The target was the head-tail adaptor protein from Deinococcus.

Target sequence: MTSVATVIDLVPGAVGVLGEPTAPSWAPREGTLPCASFPISRQGLERAQLLKVTATREVFLNPIPLNPSTTRLNVDGTTYAVKDSREWPQVTVVLAEEVN

Starting minibinder: SKKKEQLIIQIEKEEEDEDGNLELSYYLVVAFLDENGQLKINIFDEIKEKIKIITVPFQSDDSDEESIAKQALSILKKYGYDDVTKAFWMPLDQ

Predicted structure:
Amino acid sequence: MTSVATVIDLVPGAVGVLGEPTAPSWAPREGTLPCASFPISRQGLERAQLLKVTATREVFLNPIPLNPSTTRLNVDGTTYAVKDSREWPQVTVVLAEEVN
Amino acid sequence: SKKKEQLIIQIEKEEEDEDGNLELSYYLVVAFLDENGQLKINIFDEIKEKIKIITVPFQSDDSDEESIAKQALSILKKYGYDDVTKAFWMPLDQ
């Protein structure tokens, strides 16, 4: 069964008068993307261990650039932090962890 | 009006490293029909970040989905990629 994802971006705050950053916010992109979401596989765990990150989900999307530091995914109502994103010509593979 | 789909396959494989030791390797495979109607099988080595591409004529005996799965898995087995741990369909290039 195909899941749906919404990409959520960290939008930087306006720059203050002295050039200082102001508070950023998380904003969903318009639209949804088809995806396949699974509990993290042994293959995903090996990759997570190599990268020294914690992940519990493995999400497959059509190719899309995602930046772990600025991107979250909502998959079927649950919001996940992107811990790793690998973009291949036909698929992007995301290692994700639920945000509490 | 039928959406094109791709088959995503995860594979484990025992291979010798450069020192001759057996280790377990992991591959991500994508199988689909290319723009010329040929069966394309992309094999991604996620650790070494390498891609192997196999393109063969497509034999349409059943539905496209059944034919892609049968032929891709048969070809993968020939190349020693036969320990499939997960396989599922998803849309191709939205």

Every structure and binding change you will meet here was computed, and none was measured in the lab.

## Design 1

We began with F44M/D45N, which seemed to help predicted binding. On the binder's third strand, Phe44 had rested against target Trp88 and Pro89, and methionine kept only the tryptophan. Position 45 grazed Trp88 with or without its charge. Nearby, binder Ile47 gained contact with target Glu46, so perhaps this stretch settled more comfortably. Neither edit could be credited alone, and both went into the parent, our best design so far.

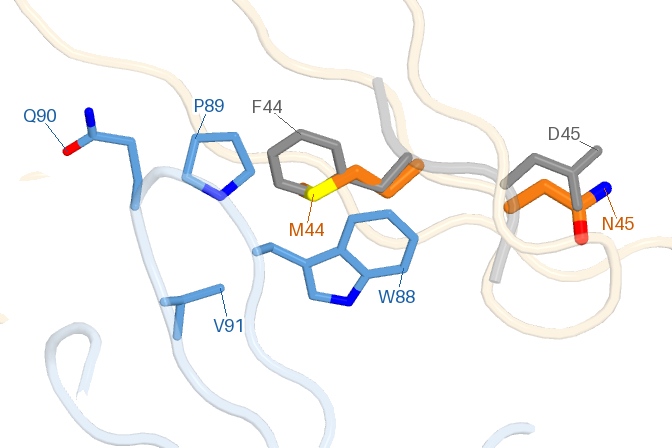
F44M/D45N, with old side chains in gray, new ones in orange, and target Trp88 through Val91 in blue. Only one of the repeated predictions is pictured each time, with dashes for its possible hydrogen bonds; the text goes by what most predictions agree on, which may be fewer bonds.

## Design 2

The short version for I8E/N42P/I51D/L92V was far worse predicted binding. Binder Ile8 and Ile51 had covered target Phe60 and Pro89, while positions 42 and 92 were marginal. The complex could not be modelled reliably, so we could only suspect the charges at hydrophobic contacts, or the proline interrupting a strand.

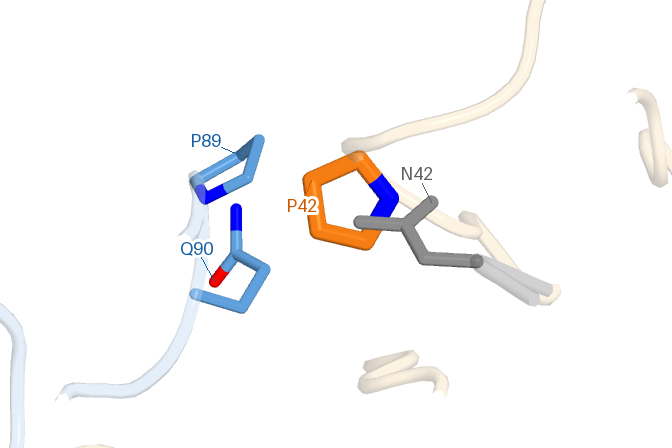
N42P laid onto the parent's pose, near target Pro89 and Gln90.

## Design 3

What I8A/F88A did to predicted binding was reduce it sharply. Binder Phe88 had spanned target Ala36, Phe38 and Phe60, but alanine reached only Phe38. Binder Ala8 still touched target Phe60. Together, the smaller side chains probably left this hydrophobic patch poorly covered.

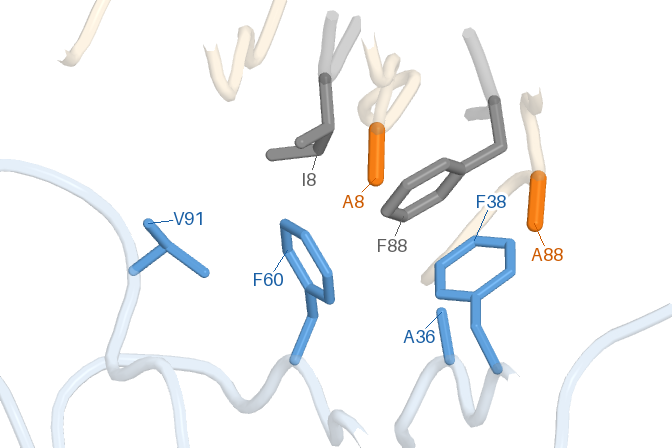
I8A/F88A beside target Ala36, Phe38 and Phe60.

## Design 4

Following V30M/M90Q, modelled binding was greatly reduced. Binder Met90 had lain across target Phe60, Leu61 and Asn62; glutamine instead hydrogen-bonded to the backbone there. Binder Met30 reached beyond target Gln90 to Val91. The polar bonds may have been a poor trade for hydrophobic burial, or position 30 may have become crowded.

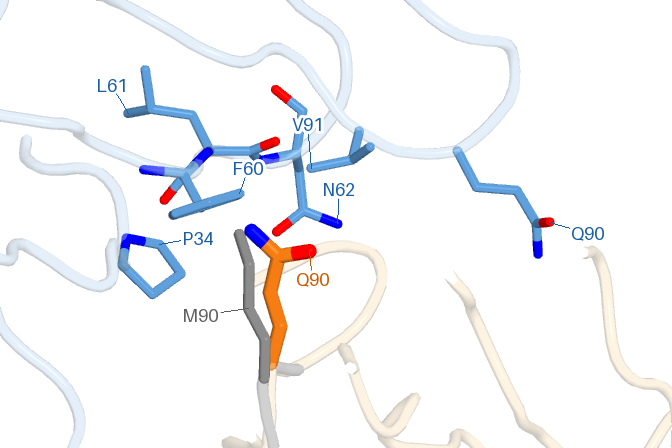
M90Q beside target Phe60, Leu61 and Asn62.

## Design 5

Next came E46D/W89I/M90L/D93P, predicted to bind about as strongly as the parent. Binder Asp46 shed a close approach to like-charged target Glu58 and added hydrogen bonds to Arg86 and Trp88. Binder Pro93 added target Pro63, and position 89 stayed peripheral. However, binder Leu90 shifted toward target Cys35, and both it and binder Ile8 let go of Phe60. Gains and losses may have cancelled, and the parent stayed.

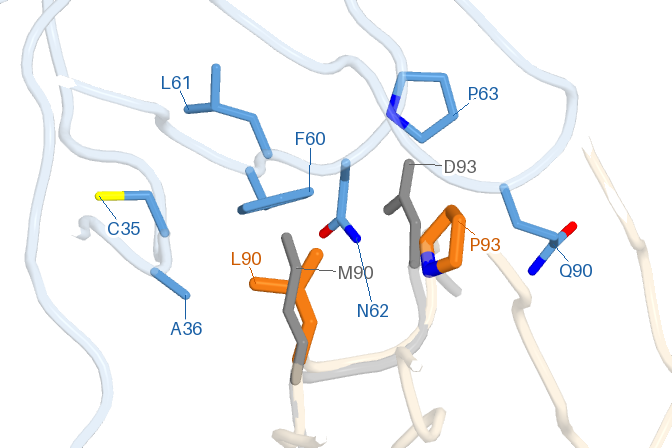
M90L/D93P near target Cys35 and Phe60 through Pro63.

## Design 6

Y27L/L28Y/N45I/K86I seemed to hurt predicted binding badly. Binder position 27 lost its backbone hydrogen bond to target Gln43, and position 45 drifted from Trp88. Yet binder Tyr28 added target Trp88 and Val93, and binder Ile86 added Phe60. Extra contact was not enough, possibly because the bulky tyrosine displaced the second strand.

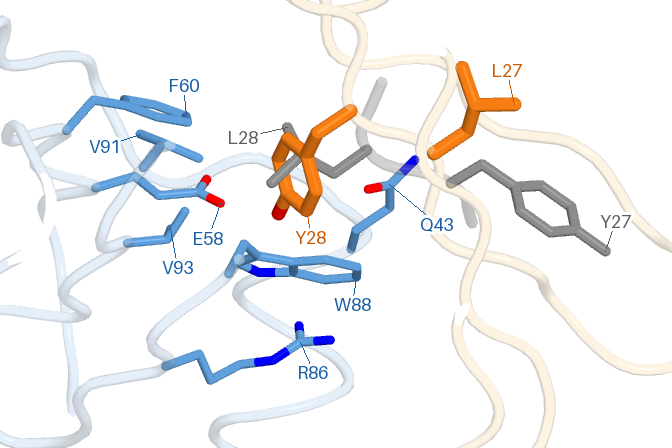
Y27L/L28Y with target Gln43, Phe60, Trp88 and Val93.

## Design 7

For I47L/F88M/M90Q/L92N, the prediction in short was much worse binding, with no trustworthy placement on the target. Binder Ile47 had leaned on target Glu46 and Arg47, while Leu92 was at the fringe. Binder Phe88 and Met90 had both covered target Phe60, so losing a ring and adding an amide there was a plausible cause.

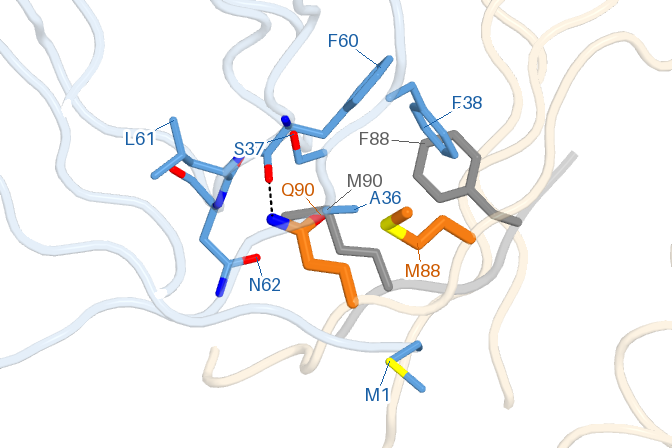
F88M/M90Q with target Ala36, Phe38, Phe60 and Leu61.

## Design 8

The effect of Y26Q/F32Q/N42V/F88V was to lower computed binding steeply. Binder Gln26 held target Arg42 and Gln43 but lost Glu46. Binder Gln32 left target Gln90 as Val42 moved against it. Binder Val88, like the earlier alanine, reached only target Phe38, again suggesting that this patch needed a large side chain.

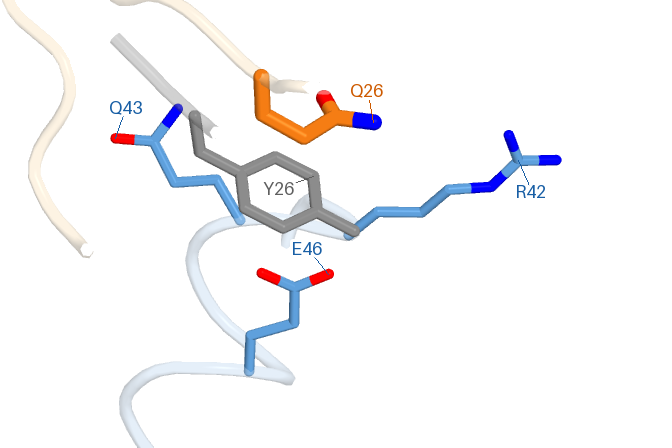
Y26Q beside target Arg42, Gln43 and Glu46.

## Design 9

After E12Q/Y27D/L28E/F32V, predicted binding fell far below the parent's. Binder position 12 lost its salt bridge to target Arg42, 27 its backbone bond to Gln43, and 32 its contact with Gln90. Binder Glu28 abandoned target Phe60 and paired with Arg86, but also approached Glu58. Repulsion may have compounded the losses.

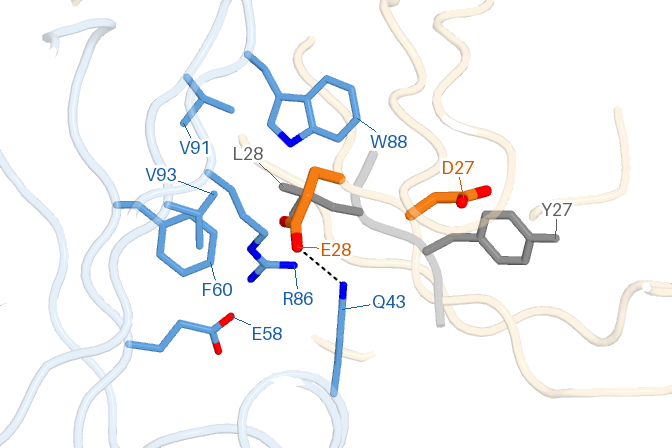
Y27D/L28E with target Gln43, Glu58, Phe60 and Arg86.

## Design 10

We then had V30S/D93S, expected to bind about as well as the parent. Binder Ser30 only brushed target Gln90, where valine had sat snugly, though binder Leu92 moved in. Binder Ser93 kept the contact with target Asn62. Both positions apparently tolerated a small polar residue, but neither edit was kept.

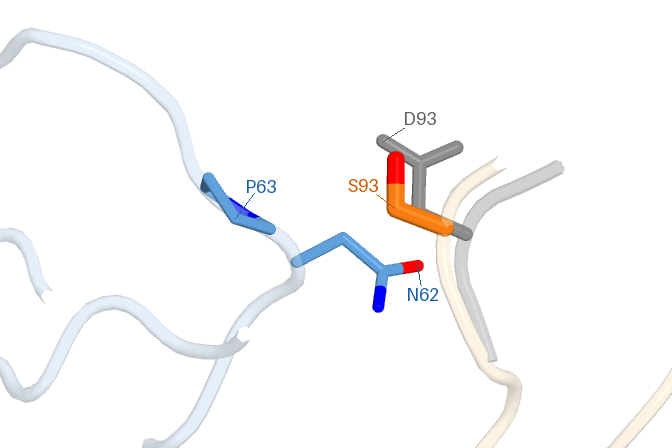
D93S beside target Asn62 and Pro63.

## Design 11

Q6Y/Q10N appeared to hurt modelled binding. Binder Gln6 had hydrogen-bonded to the backbone of target Gln90, whereas tyrosine merely lay against that residue. Shortening binder Gln10 to asparagine broke its bond to target Glu58. Either lost bond might have contributed.

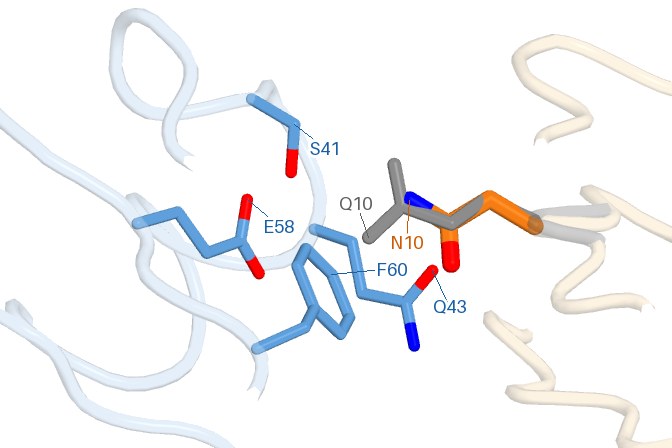
Q10N with target Ser41, Gln43 and Glu58.

## Design 12

The summary for L28T/F32Y/M44F/E49K was far weaker predicted binding. Binder Glu49 had formed salt bridges with target Arg47 and Arg86; lysine lost both and put a presumably repulsive charge beside Arg86. Binder Thr28 traded target Phe60 for a hydrogen bond to Gln43. Binder Tyr32 still met target Gln90, and Phe44 regained Pro89, without rescuing the design.

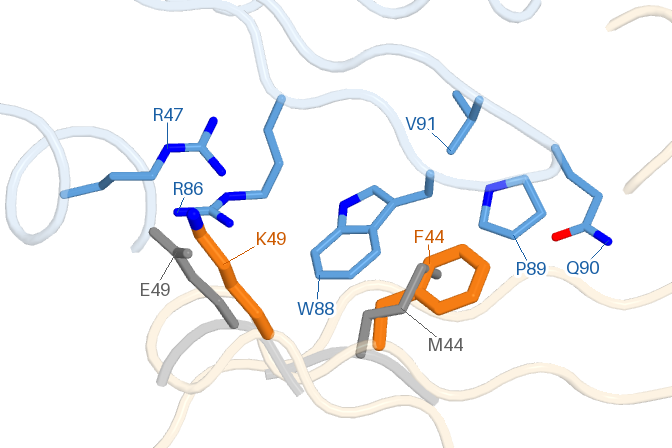
M44F/E49K with target Arg47, Arg86, Trp88 and Pro89.

## Design 13

What I9L/Q10L/L92M/D93A did to predicted binding was improve it, making this the new parent. Binder Leu10 gave up the bond to target Glu58 and skimmed Ser41, Gln43 and Phe60, so that bond looked dispensable. Binder position 9 stayed off the target, 92 stayed marginal, and Ala93 still met target Asn62.

Those contacts hardly explained the gain. It may have come indirectly, since binder Gln6 and Glu46 gained hydrogen bonds to target Gln90 and Gln43, respectively.

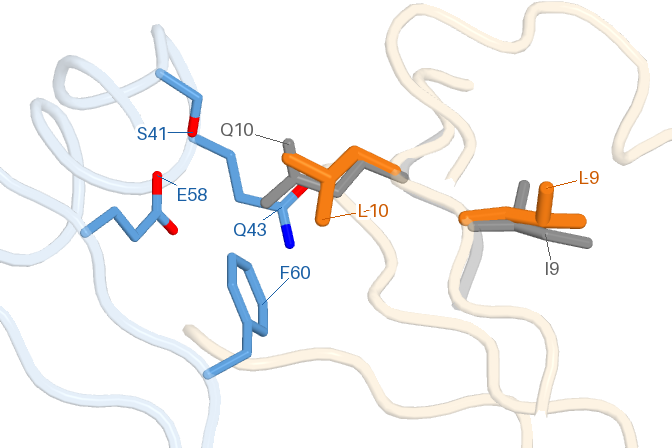
I9L/Q10L with target Ser41, Gln43, Glu58 and Phe60.

## Design 14

Following Y26F/Q38N, computed binding was essentially unaltered, and the parent stood. Binder Phe26 covered target Arg42, Gln43 and Glu46 just as tyrosine had, suggesting that the ring sufficed without its hydroxyl. Binder position 38 made no lasting contact either way.

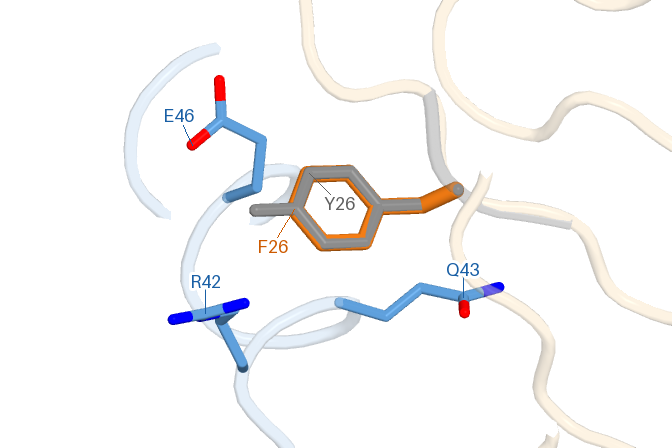
Y26F beside target Arg42, Gln43 and Glu46.

## Design 15

Next was I47H/I51K/K52T/M90L, predicted to bind more weakly than the parent. Binder Ile47 had nestled against Glu46, Arg47 and Leu50 on the target's helix; histidine only grazed Leu50. Binder Lys51 loosened from target Pro89, position 52 remained out of contact, and Leu90 again swapped target Phe60 for Cys35. Poorer hydrophobic coverage at several sites was a likely explanation.

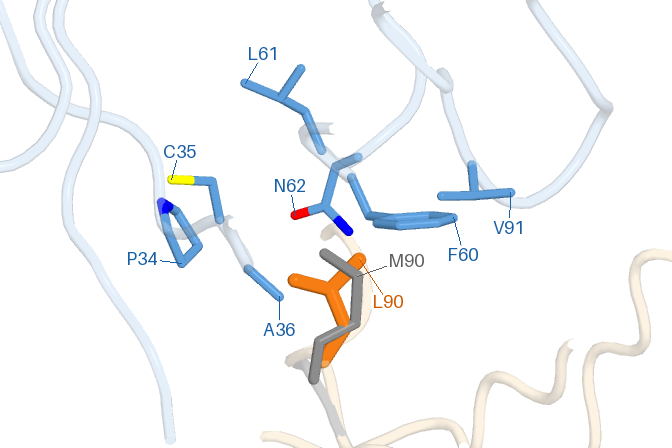
M90L with target Cys35, Phe60 and Leu61.

## Design 16

V30Y/M90L seemed very damaging to predicted binding. Binder Leu90 made the same swap as before. Binder Tyr30 reached target Val91 and bonded to the backbone of Gln90, while binder Gln6 lost its bond to that residue's side chain. Since M90L had also appeared in a neutral design, crowding at position 30 was the stronger suspect, though it was never tested alone.

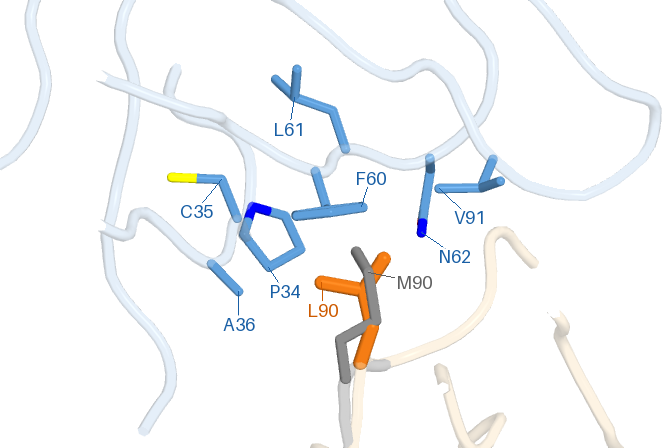
M90L near target Pro34, Cys35, Phe60 and Val91.

## Design 17

The short version for Y27F/F32L/N42D/E49L was much poorer expected binding. Binder Leu49 lost the salt bridge to target Arg47 and met Trp88 instead. Binder Phe27 lost the backbone bond to target Gln43, and Leu32 loosened from Gln90, although binder Asp42 bonded to it. The whole binder shifted, perhaps because several anchors weakened together.

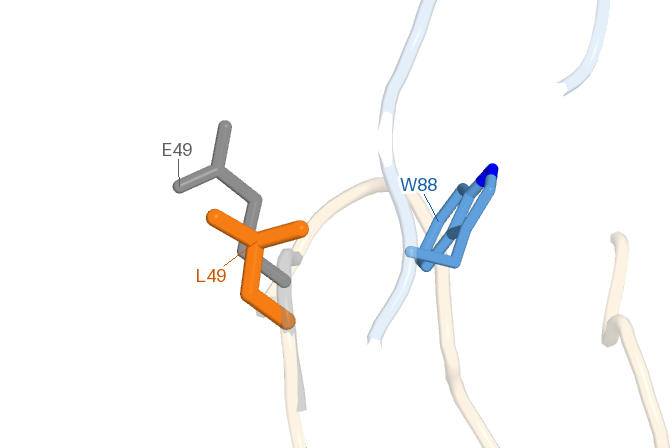
E49L near target Trp88, with the parent laid onto the new pose.

## The final design

The best overall was design 13, carrying I9L/Q10L/F44M/D45N/L92M/D93A. It was predicted to bind far better than the start, with a confidently modelled interface.

Final sequence: SKKKEQLILLIEKEEEDEDGNLELSYYLVVAFLDENGQLKINIMNEIKEKIKIITVPFQSDDSDEESIAKQALSILKKYGYDDVTKAFWMPMAQ

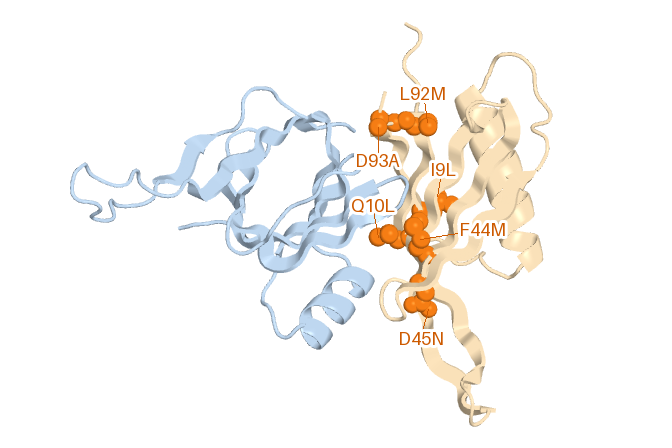
The final complex, with the target in pale blue, the binder in pale orange, and side chains that differ from the start as orange spheres.

So what did this target want? Because edits came in groups, the lessons for single positions were inferences. The predictions favored hydrophobic cover over target Ala36, Phe38, Phe60 and Leu61, supplied by binder Ile8, a large aromatic at 88 and methionine at 90. Along the target's helix, they favored a binder ring at 26, either tyrosine or phenylalanine, Tyr27 with its backbone bond, and aliphatic Ile47, plus glutamates at 12 and 49 facing target Arg42 and Arg47. Around target Trp88 through Gln90, they favored the binder's hydrophobic Met44, Ile51 and Phe32, a hydrogen-bonding Gln6 and a small residue at 30.

Binder position 93 was forgiving. The predictions argued against shrinking 88, making 90 polar, enlarging 30, replacing Leu28 with a bulky or polar residue, putting charge at 8 or 51, and removing the negative charge at 49.